# An antibody at a glycine turn

At the centre of this site sat a glycine, a residue with no side chain, in a turn between two short strands. It belonged to our target, an IclR helix-turn-helix domain-containing protein from Actinomadura.

Here is the target: MASEKQSMVRSLQRGLQLMNAVGEQGPVHAKQLARHTGVPLATVYHLLRTLLHDRYVVRLGDGSYVLGPALHAAHGGSTRYAVAAMDAKRCEI

And here is the starting binder, an antibody Fv: VH: EVQLVESGGGLVQPDGSLRLSCAVSGYKISDSQSLNWIRQAPGKGLEWVASVNVEGEAFYNPSVKGRITISRDDSKNTFYLQMNSLRAEDTAVYYCARPPGKSLPRGLAVWGQGTLVTVSS VL: DIQLTQSPSSLSASVGDRVTITCRASQSLIYRGSNFLNWYQQKPGKAPKLLIYAASNLQSGVPSRFSGSGSGTDFTLTISSLQPEDFATYYCQQNLLLPLTFGQGTKVEIK

The predicted pose of the binder on its target:
């Protein structure tokens, strides 16, 4: 489902799209992310750099990507109990 | 049986360049096969330098700061490690190594014999 | 980056002794129920040899006197009855995250 509204910040939308794809497909390689999302590979690498820096994704030893611990931290306080249980399963890195 | 053989080491001056080879036998590297370069300075421990994953993406230790590049030549069934702007701290035995056919969580089961790079001041 | 600290840095032991080497990681090495910690043996002038993968799995062809244990951040390599051919340096290594990192090594000397 593509949005035609010009008020969206394209790079943020693509970053969220990548995080969703990583959550669904992980462990997943960058080329697979590009194919799955339709985002050009060079753009995938640029966005992954930011997501890695802020720990929204992490890079496994084989170079694939999985969700990182920042989602748990971003959720801190408000629904911490339920989110922490889910994030602990995904973020034991 | 998979075998890895490094070559191309030698004596090089500071700021020089050298290309190491990792010749592969037992399978075709044109398939998406991973490789790791590990080095060991004399009397020191092991340090990961670079790797190529099953999709052909290359990754590098931050310590090599863009001075090192992995490449491959499928027709020669060989991986390369191009090293530029060499410094004394790059003096080491360089090994190529890989896990068995499965990916994580397996360790580096296959190693070459190593090739010595000496950077003399 | 994940740092690995081995203890001791070196040890001397007699043939037949039980030898224990520890490795501590700066963060947990667990992902989806597996520990991403490997152990290698290196003899002088030779390439490293994989002994243990995923903390506790014995690599094919490795003698059963070698075993690995531990989970999370604390890991142990045990040689149940030290043999003369076990004179070597031992390294732990994590393969959970890039950059791949190794412990500083433990030199085992046989008296």
């Amino acid at each position: 489902m593509a949005s035609e509204k010009q008020s969206m910040v394209r790079s943020l939308q693509r970053g969220l799209q990548l995080m969703n794809a990583v959550g669904e497909q992980g462990p997943v390689h960058a080329k697979q992310l590009a194919r799955h999302t339709g985002v050009p590979l060079a753009t995938v690498y640029h966005l992954l750099r930011t997501l890695l820096h802020d720990r929204y994704v992490v890079r496994l030893g084989d170079g694939s990507y999985v969700l990182g611990p920042a989602l748990h931290a971003a959720h801190g306080g408000s629904t911490r109990y339920a989110v922490a249980a889910m994030d602990a399963k995904r973020c034991e890195i | 049986e998979v075998q890895l053989v490094e070559s191309g080491g030698g004596l090089v001056q500071p700021d020089g360049s050298l290309r190491l080879s990792c010749a592969v036998s037992g399978y075709k590297i044109s398939d998406s096969q991973s490789l790791n370069w590990i080095r060991q300075a004399p009397g020191k421990g092991l340090e990961w330098v670079a790797s190529v994953n099953v999709e052909g993406e290359a990754f590098y230790n931050p310590s090599v700061k863009g001075r090192i590049t992995i490449s491959r030549d499928d027709s020669k069934n060989t991986f390369y490690l191009q090293m530029n702007s060499l410094r004394a701290e790059d003096t080491a035995v360089y090994y190529c190594a890989r896990p068995p056919g499965k990916s994580l969580p397996r360790g580096l089961a296959v190693w070459g014999q190593g090739t010595l790079v000496t950077v003399s001041s | 980056d994940i740092q690995l600290t081995q203890s001791p840095s070196s040890l001397s032991a007699s043939v037949g002794d039980r030898v224990t080497i520890t490795c501590r990681a700066s963060q947990s090495l667990i992902y989806r129920g597996s520990n991403f910690l490997n152990w290698y043996q290196q003899k002088p002038g030779k390439a490293p040899k994989l002994l243990i993968y995923a903390a506790s799995n014995l690599q094919s062809g490795v003698p059963s006197r070698f075993s690995g244990s531990g989970s999370g951040t604390d890991f142990t390599l045990t040689i149940s009855s030290l043999q003369p051919e076990d004179f070597a340096t031992y390294y732990c290594q994590q393969n959970l995250l890039l950059p791949l990192t190794f412990g500083q090594g433990t030199k085992v000397e046989i008296k």

Every structure and binding outcome that follows came from computation, and none was measured. Binder residues carry HC or LC, for heavy or light chain, and all others are the target's. Numbering runs sequentially along each chain.

That glycine was G61. At the start, LC CDR3 made backbone hydrogen bonds to it and to R59, HC CDR3 met neighbouring D62, and HC CDR2 reached H29, K31 and Y45. A script chose the swaps, building each variant on the best design so far, the incumbent.

## The turn and its flanks

With LC S28N and LC L96G, predicted affinity fell steeply. LC S28 had made no lasting contact, while LC L96 had shared a backbone hydrogen bond with G61. The variant could not be placed reliably on the target. Glycine can still form that bond, so added loop flexibility is one possible explanation.

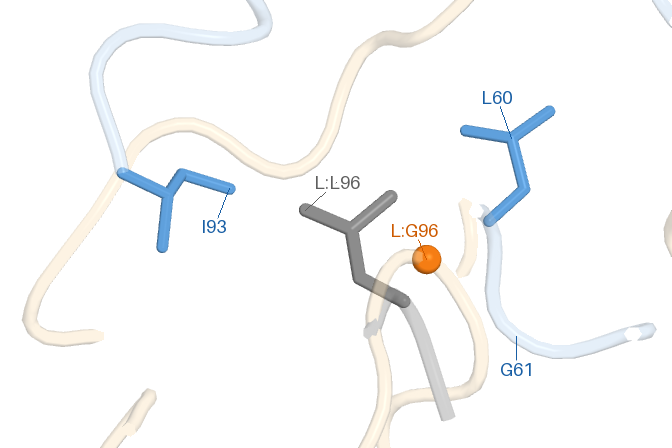
LC L96G near L60, G61 and I93, with the old side chain gray, the new one orange and target residues blue. Only one of the repeated predictions is pictured each time, with dashes for its possible hydrogen bonds; the text goes by what most predictions agree on, which may be fewer bonds.

The computed effect of HC L104Y with LC L97G was weaker binding. HC L104 had rested against D62, and LC L97 against V58 and L60; the new contacts were uncertain. Stripping a leucine from that hydrophobic patch plausibly hurt, though the tyrosine may have contributed.

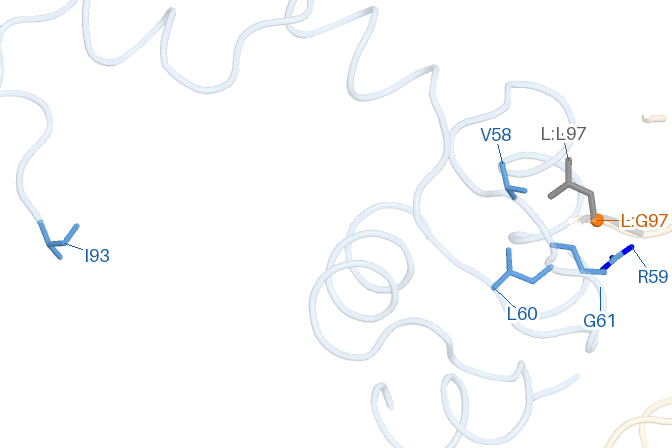
LC L97G beside V58, R59 and L60.

For HC S34I with HC S103D, the affinity prediction went up, giving us a new incumbent. The isoleucine lay against D62, where serine had made no regular contact, while HC position 103 stayed unengaged. The binder also shifted, and HC E57 moved its hydrogen bond from Y45 to Y65. The added packing may have helped, but neither swap was tested alone.

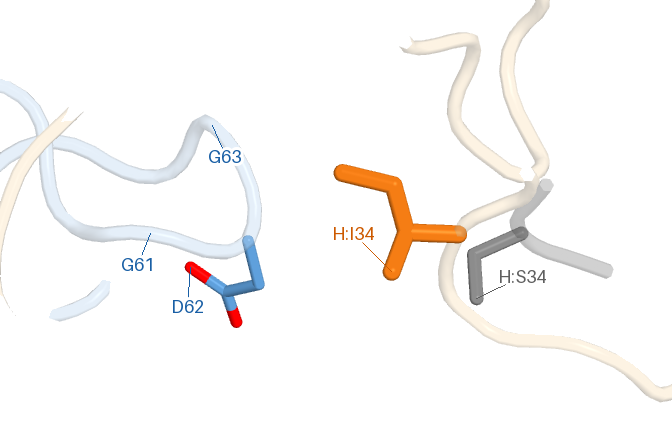
HC S34I beside G61, D62 and G63, with the old binder overlaid on the new pose.

## The helices and the strand face

The modelled affinity conferred by HC E55W and LC L96V trailed the incumbent's by a wide margin. HC E55 had contacted K31 and formed a salt bridge with R35, and LC L96 had bonded to G61. No dependable complex emerged. Tryptophan cannot pair with arginine's charge as glutamate does, which may be part of the reason.

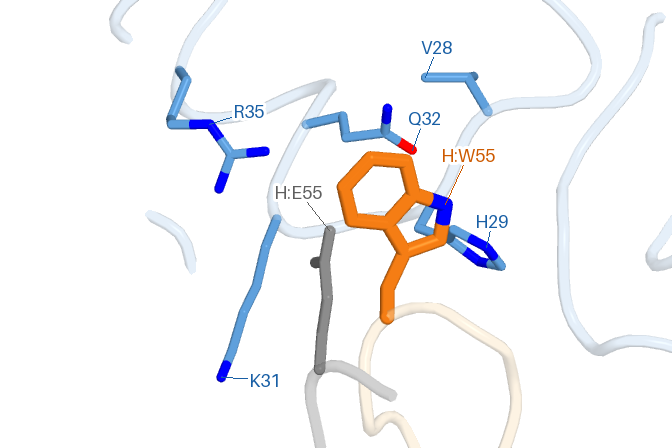
HC E55W near K31, Q32 and R35, overlaid on the earlier pose.

Where HC E57K and HC L104H were made, expected affinity dropped sharply. The glutamate had touched Y45 and bonded to Y65, the leucine had met D62, and their replacements had no clear placement. A positive charge might be unwelcome on a surface already carrying K31 and R59.

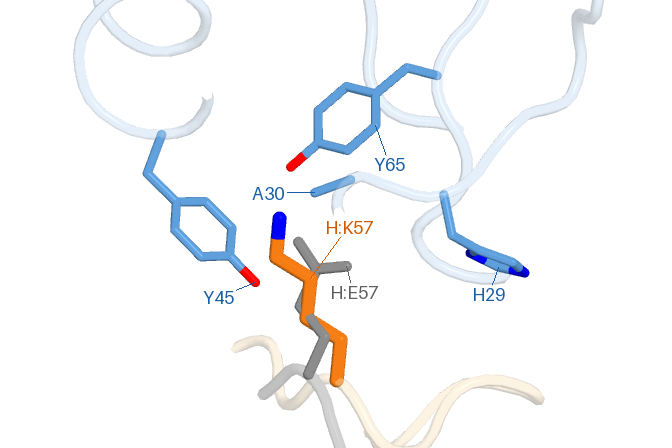
HC E57K near Y45 and Y65, overlaid on the earlier pose.

With HC F59Y and LC Y31E, predicted affinity fell a long way, and the binding geometry became uncertain. Two aromatic contacts were involved: HC F59 against R59 and G63, and LC Y31 against L60 and V66. Both swaps added polarity, which those surfaces may tolerate poorly.

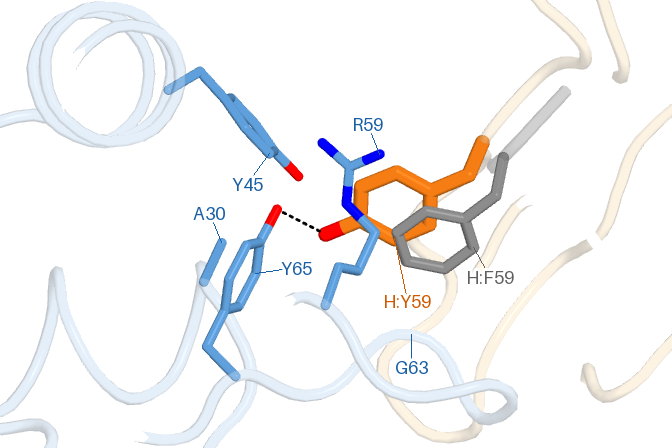
HC F59Y among R59, G63 and Y65.

Together, HC E55Q, HC L104V and LC Y31K greatly reduced computed engagement. They neutralised the partner of R35, shortened the side chain at D62 and put a charge where a ring had covered L60 and V66. With no trustworthy structure, any of these could have been responsible.

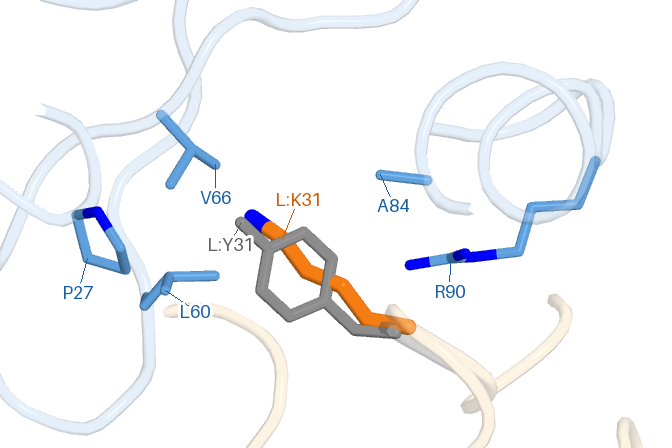
LC Y31K near P27, L60 and V66, overlaid on the earlier pose.

For HC I34R, HC E57F and LC S28E, the affinity prediction came back far lower, without a settled arrangement. HC I34 had leaned on D62, HC E57 had bonded to Y65, and LC S28 had only grazed E92. Phenylalanine cannot make that bond to Y65, one of several possible costs.

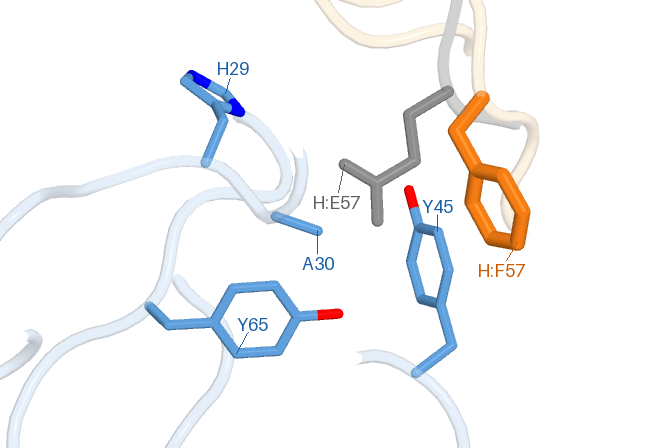
HC E57F near H29, Y45 and Y65.

## The strand edge and the rim

The predicted affinity conferred by HC I34Y, HC L104Y and LC L98R lagged far behind the incumbent's. Both HC positions had contacted D62. LC L98 had bonded to the backbone of R59 while lying against R59 and G61. The new complex was unresolved, but arginine beside arginine suggests repulsion, and two tyrosines may have crowded the turn.

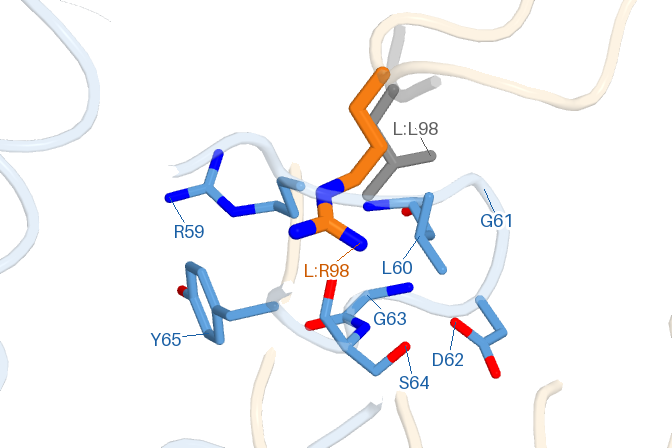
LC L98R along R59, L60 and G61, overlaid on the earlier pose.

Where LC S28D and LC L96F were made, modelled affinity was roughly preserved, and the incumbent stayed. LC position 28 lost its faint contact with E92. LC F96 kept the backbone bond to G61 and added packing against L60 and I93. Notice that these extra contacts brought no net gain; they do not explain the result.

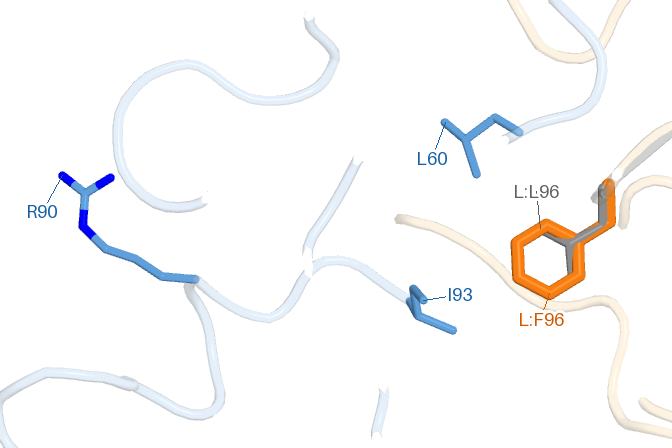
LC L96F near L60, R90 and I93.

With HC F59W, LC Y31V and LC L98Y, expected affinity plunged, and no reliable fit was found. Both side chains that had pressed on R59 grew larger, while the one covering L60 and V66 shrank. Crowding in one place and a gap in the other would be a reasonable reading.

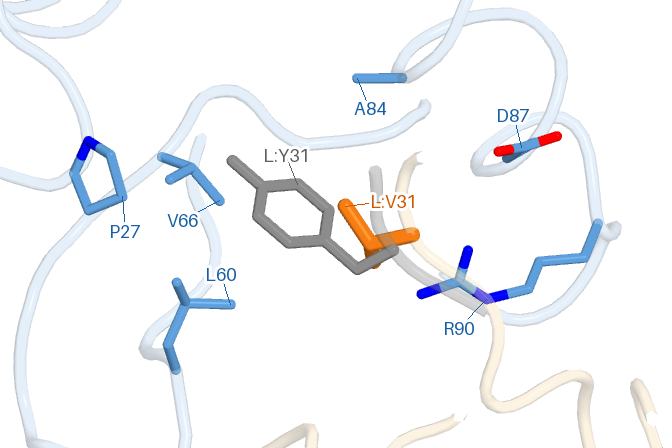
LC Y31V near P27, L60 and V66, overlaid on the earlier pose.

The effect of LC I30D with LC L98W was a large reduction in computed binding. LC I30 had merely brushed D87 and R90, whereas LC L98 had fitted against R59 and G61. The variant's placement was doubtful, and tryptophan may have been too bulky where the two backbones met.

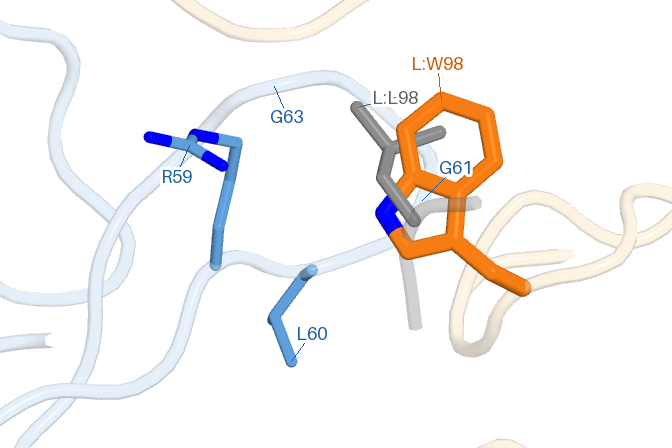
LC L98W beside R59, G61 and G63.

## Across the turn to H29 and K31

For HC N53D, HC L104F and HC P105Y, the affinity prediction rose, and all three entered the incumbent. Where leucine had reached only D62, HC F104 spread over L60, G61 and D62. A flat ring plausibly suits the backbone that a glycine leaves exposed. HC D53 kept the hydrogen bond to H29 and also nestled against it, while HC position 105 still made no consistent contact. Nearby, HC V54 met H29, and HC E55 gained bonds to the backbones of K31 and Q32, so the credit may be shared.

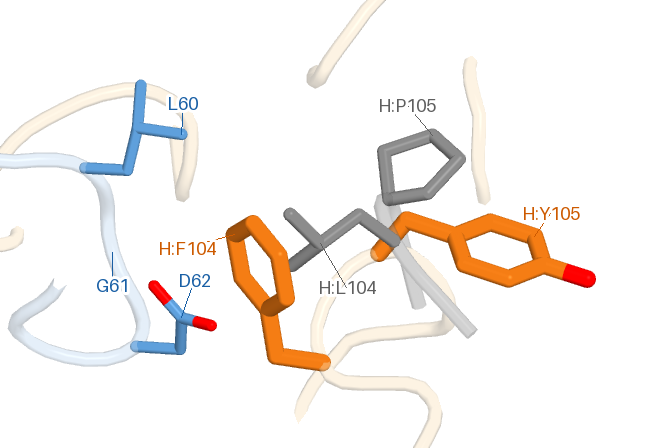
HC L104F and HC P105Y with L60, G61 and D62, the old binder overlaid on the new pose.

The modelled affinity conferred by HC I34V, LC Y31R and LC L98D fell far short of the incumbent's. The old residues had lain against D62, the L60 and V66 patch, and R59 and G61, respectively; the new ones could not be located with confidence. Both LC swaps replaced packing surface with charge, a likely cost even for an aspartate near R59.

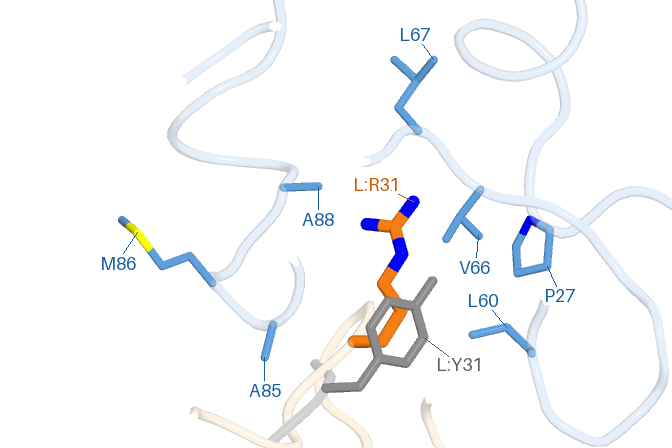
LC Y31R near P27, L60 and V66.

Where HC Q33P and HC E57D were made, predicted affinity climbed, and this variant became the incumbent. HC position 33 went from skimming H29 and D62 to skimming only D62. HC D57 stayed against Y45, traded the Y65 hydrogen bond for one to Y45, and gained a salt bridge with K31. That pairing may have outweighed the hydrogen bonds lost from HC D53 to H29 and from HC E55 to the backbones of K31 and Q32. The proline could also have shaped its loop.

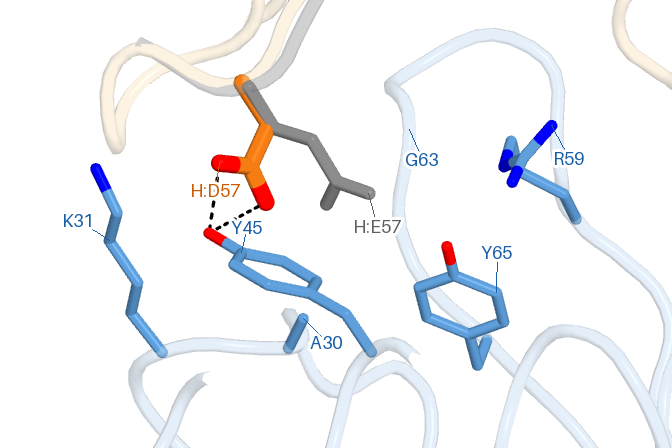
HC E57D among K31, Y45 and Y65.

With HC I34T, LC Y31L and LC L98Q, computed affinity fell heavily. HC T34 still met D62, but LC L31 held only L60, losing V66. LC Q98 kept the backbone bond to R59 and added a bond to G61, yet no longer lay against R59. The binder shifted, and although HC D57 paired with R59 and HC E55 bonded to the K31 backbone, the salt bridges to K31 and R35 were gone. Local packing changes had apparently spread across the interface.

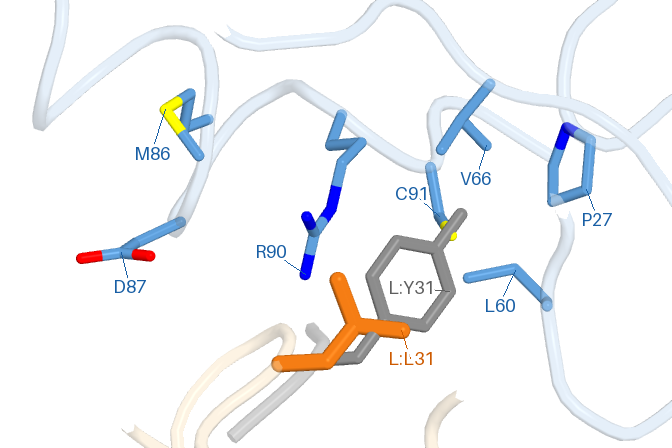
LC Y31L near P27, L60 and V66.

HC F59L with HC F104L left predicted engagement far below the incumbent's. HC L59 lost G63 and scarcely reached R59, and HC L104 retreated to D62 alone. The salt bridges to K31 and R35 disappeared, while HC D53 paired with R59 and HC E55 bonded to the backbones of A30 and K31. Leucine is hydrophobic too, so ring size or shape probably mattered at one or both positions.

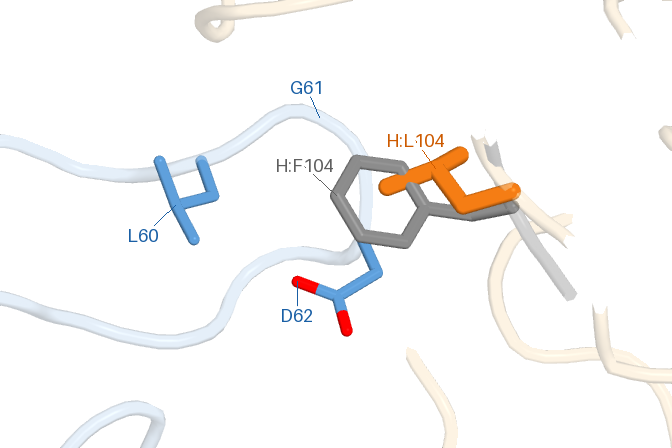
HC F104L beside L60, G61 and D62.

For HC D53T, HC D57E and HC F104W, the affinity prediction went down. HC T53 still touched H29, though HC V54 no longer did. HC W104 covered the same turn residues and added a hydrogen bond to D62. HC E57 returned to bonding with Y65, without the K31 salt bridge. That loss fits a preference for the shorter acid, though it was not isolated.

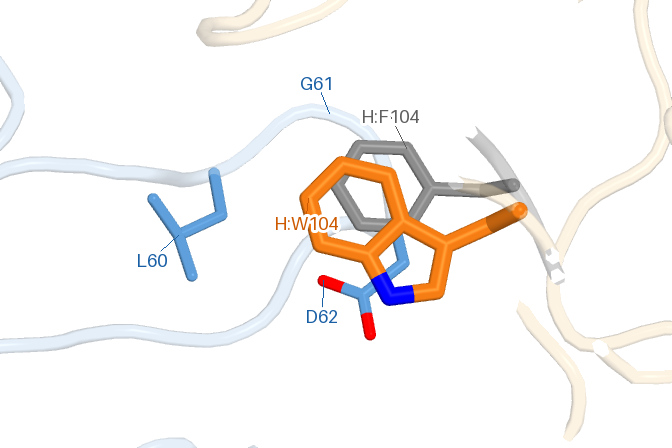
HC F104W beside L60, G61 and D62.

## The whole interface

The best design overall carried HC Q33P, HC S34I, HC N53D, HC E57D, HC S103D, HC L104F and HC P105Y, with the LC unchanged. It was predicted to bind far better than the start, through a confidently modelled interface.

Its sequence was: VH: EVQLVESGGGLVQPDGSLRLSCAVSGYKISDSPILNWIRQAPGKGLEWVASVDVEGDAFYNPSVKGRITISRDDSKNTFYLQMNSLRAEDTAVYYCARPPGKDFYRGLAVWGQGTLVTVSS VL: DIQLTQSPSSLSASVGDRVTITCRASQSLIYRGSNFLNWYQQKPGKAPKLLIYAASNLQSGVPSRFSGSGSGTDFTLTISSLQPEDFATYYCQQNLLLPLTFGQGTKVEIK

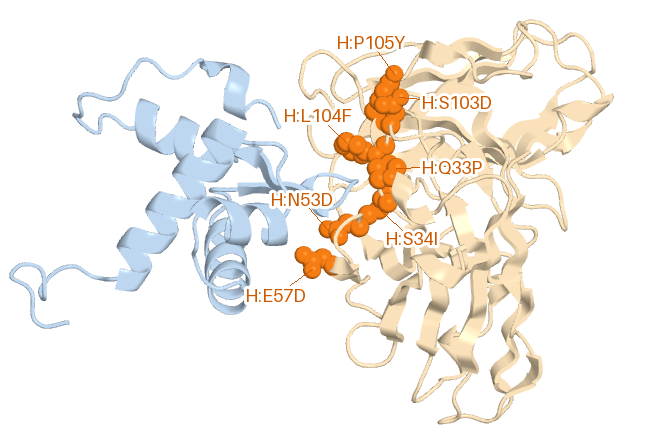
The final complex, with the target pale blue, the binder pale orange and side chains changed from the start as orange spheres.

So what did this target want? At the turn, the predictions favored backbone hydrogen bonds surrounded by nonpolar packing. LC positions 96 and 98 supplied the bonds to G61 and R59, phenylalanines at HC 59 and HC 104 covered the stretch from R59 to G63, and isoleucine at HC 34 met D62. On the strand face, they favored LC Y31 and LC L97 over V58, L60 and V66.

Toward the helices, they favored acids of suitable reach: glutamate at HC 55 for R35, and aspartate at HC 57 for K31 and Y45, with HC D53 and HC V54 against H29.

They disfavored variants that put glycine into LC CDR3, removed the acid at HC 55 or HC 57, or replaced LC Y31, LC L98 or HC F59. Because swaps always came in groups, each of these preferences remains an inference. Overall, the predictions favored keeping the packing and both salt bridges together, and an extra hydrogen bond did not make up for disturbing them.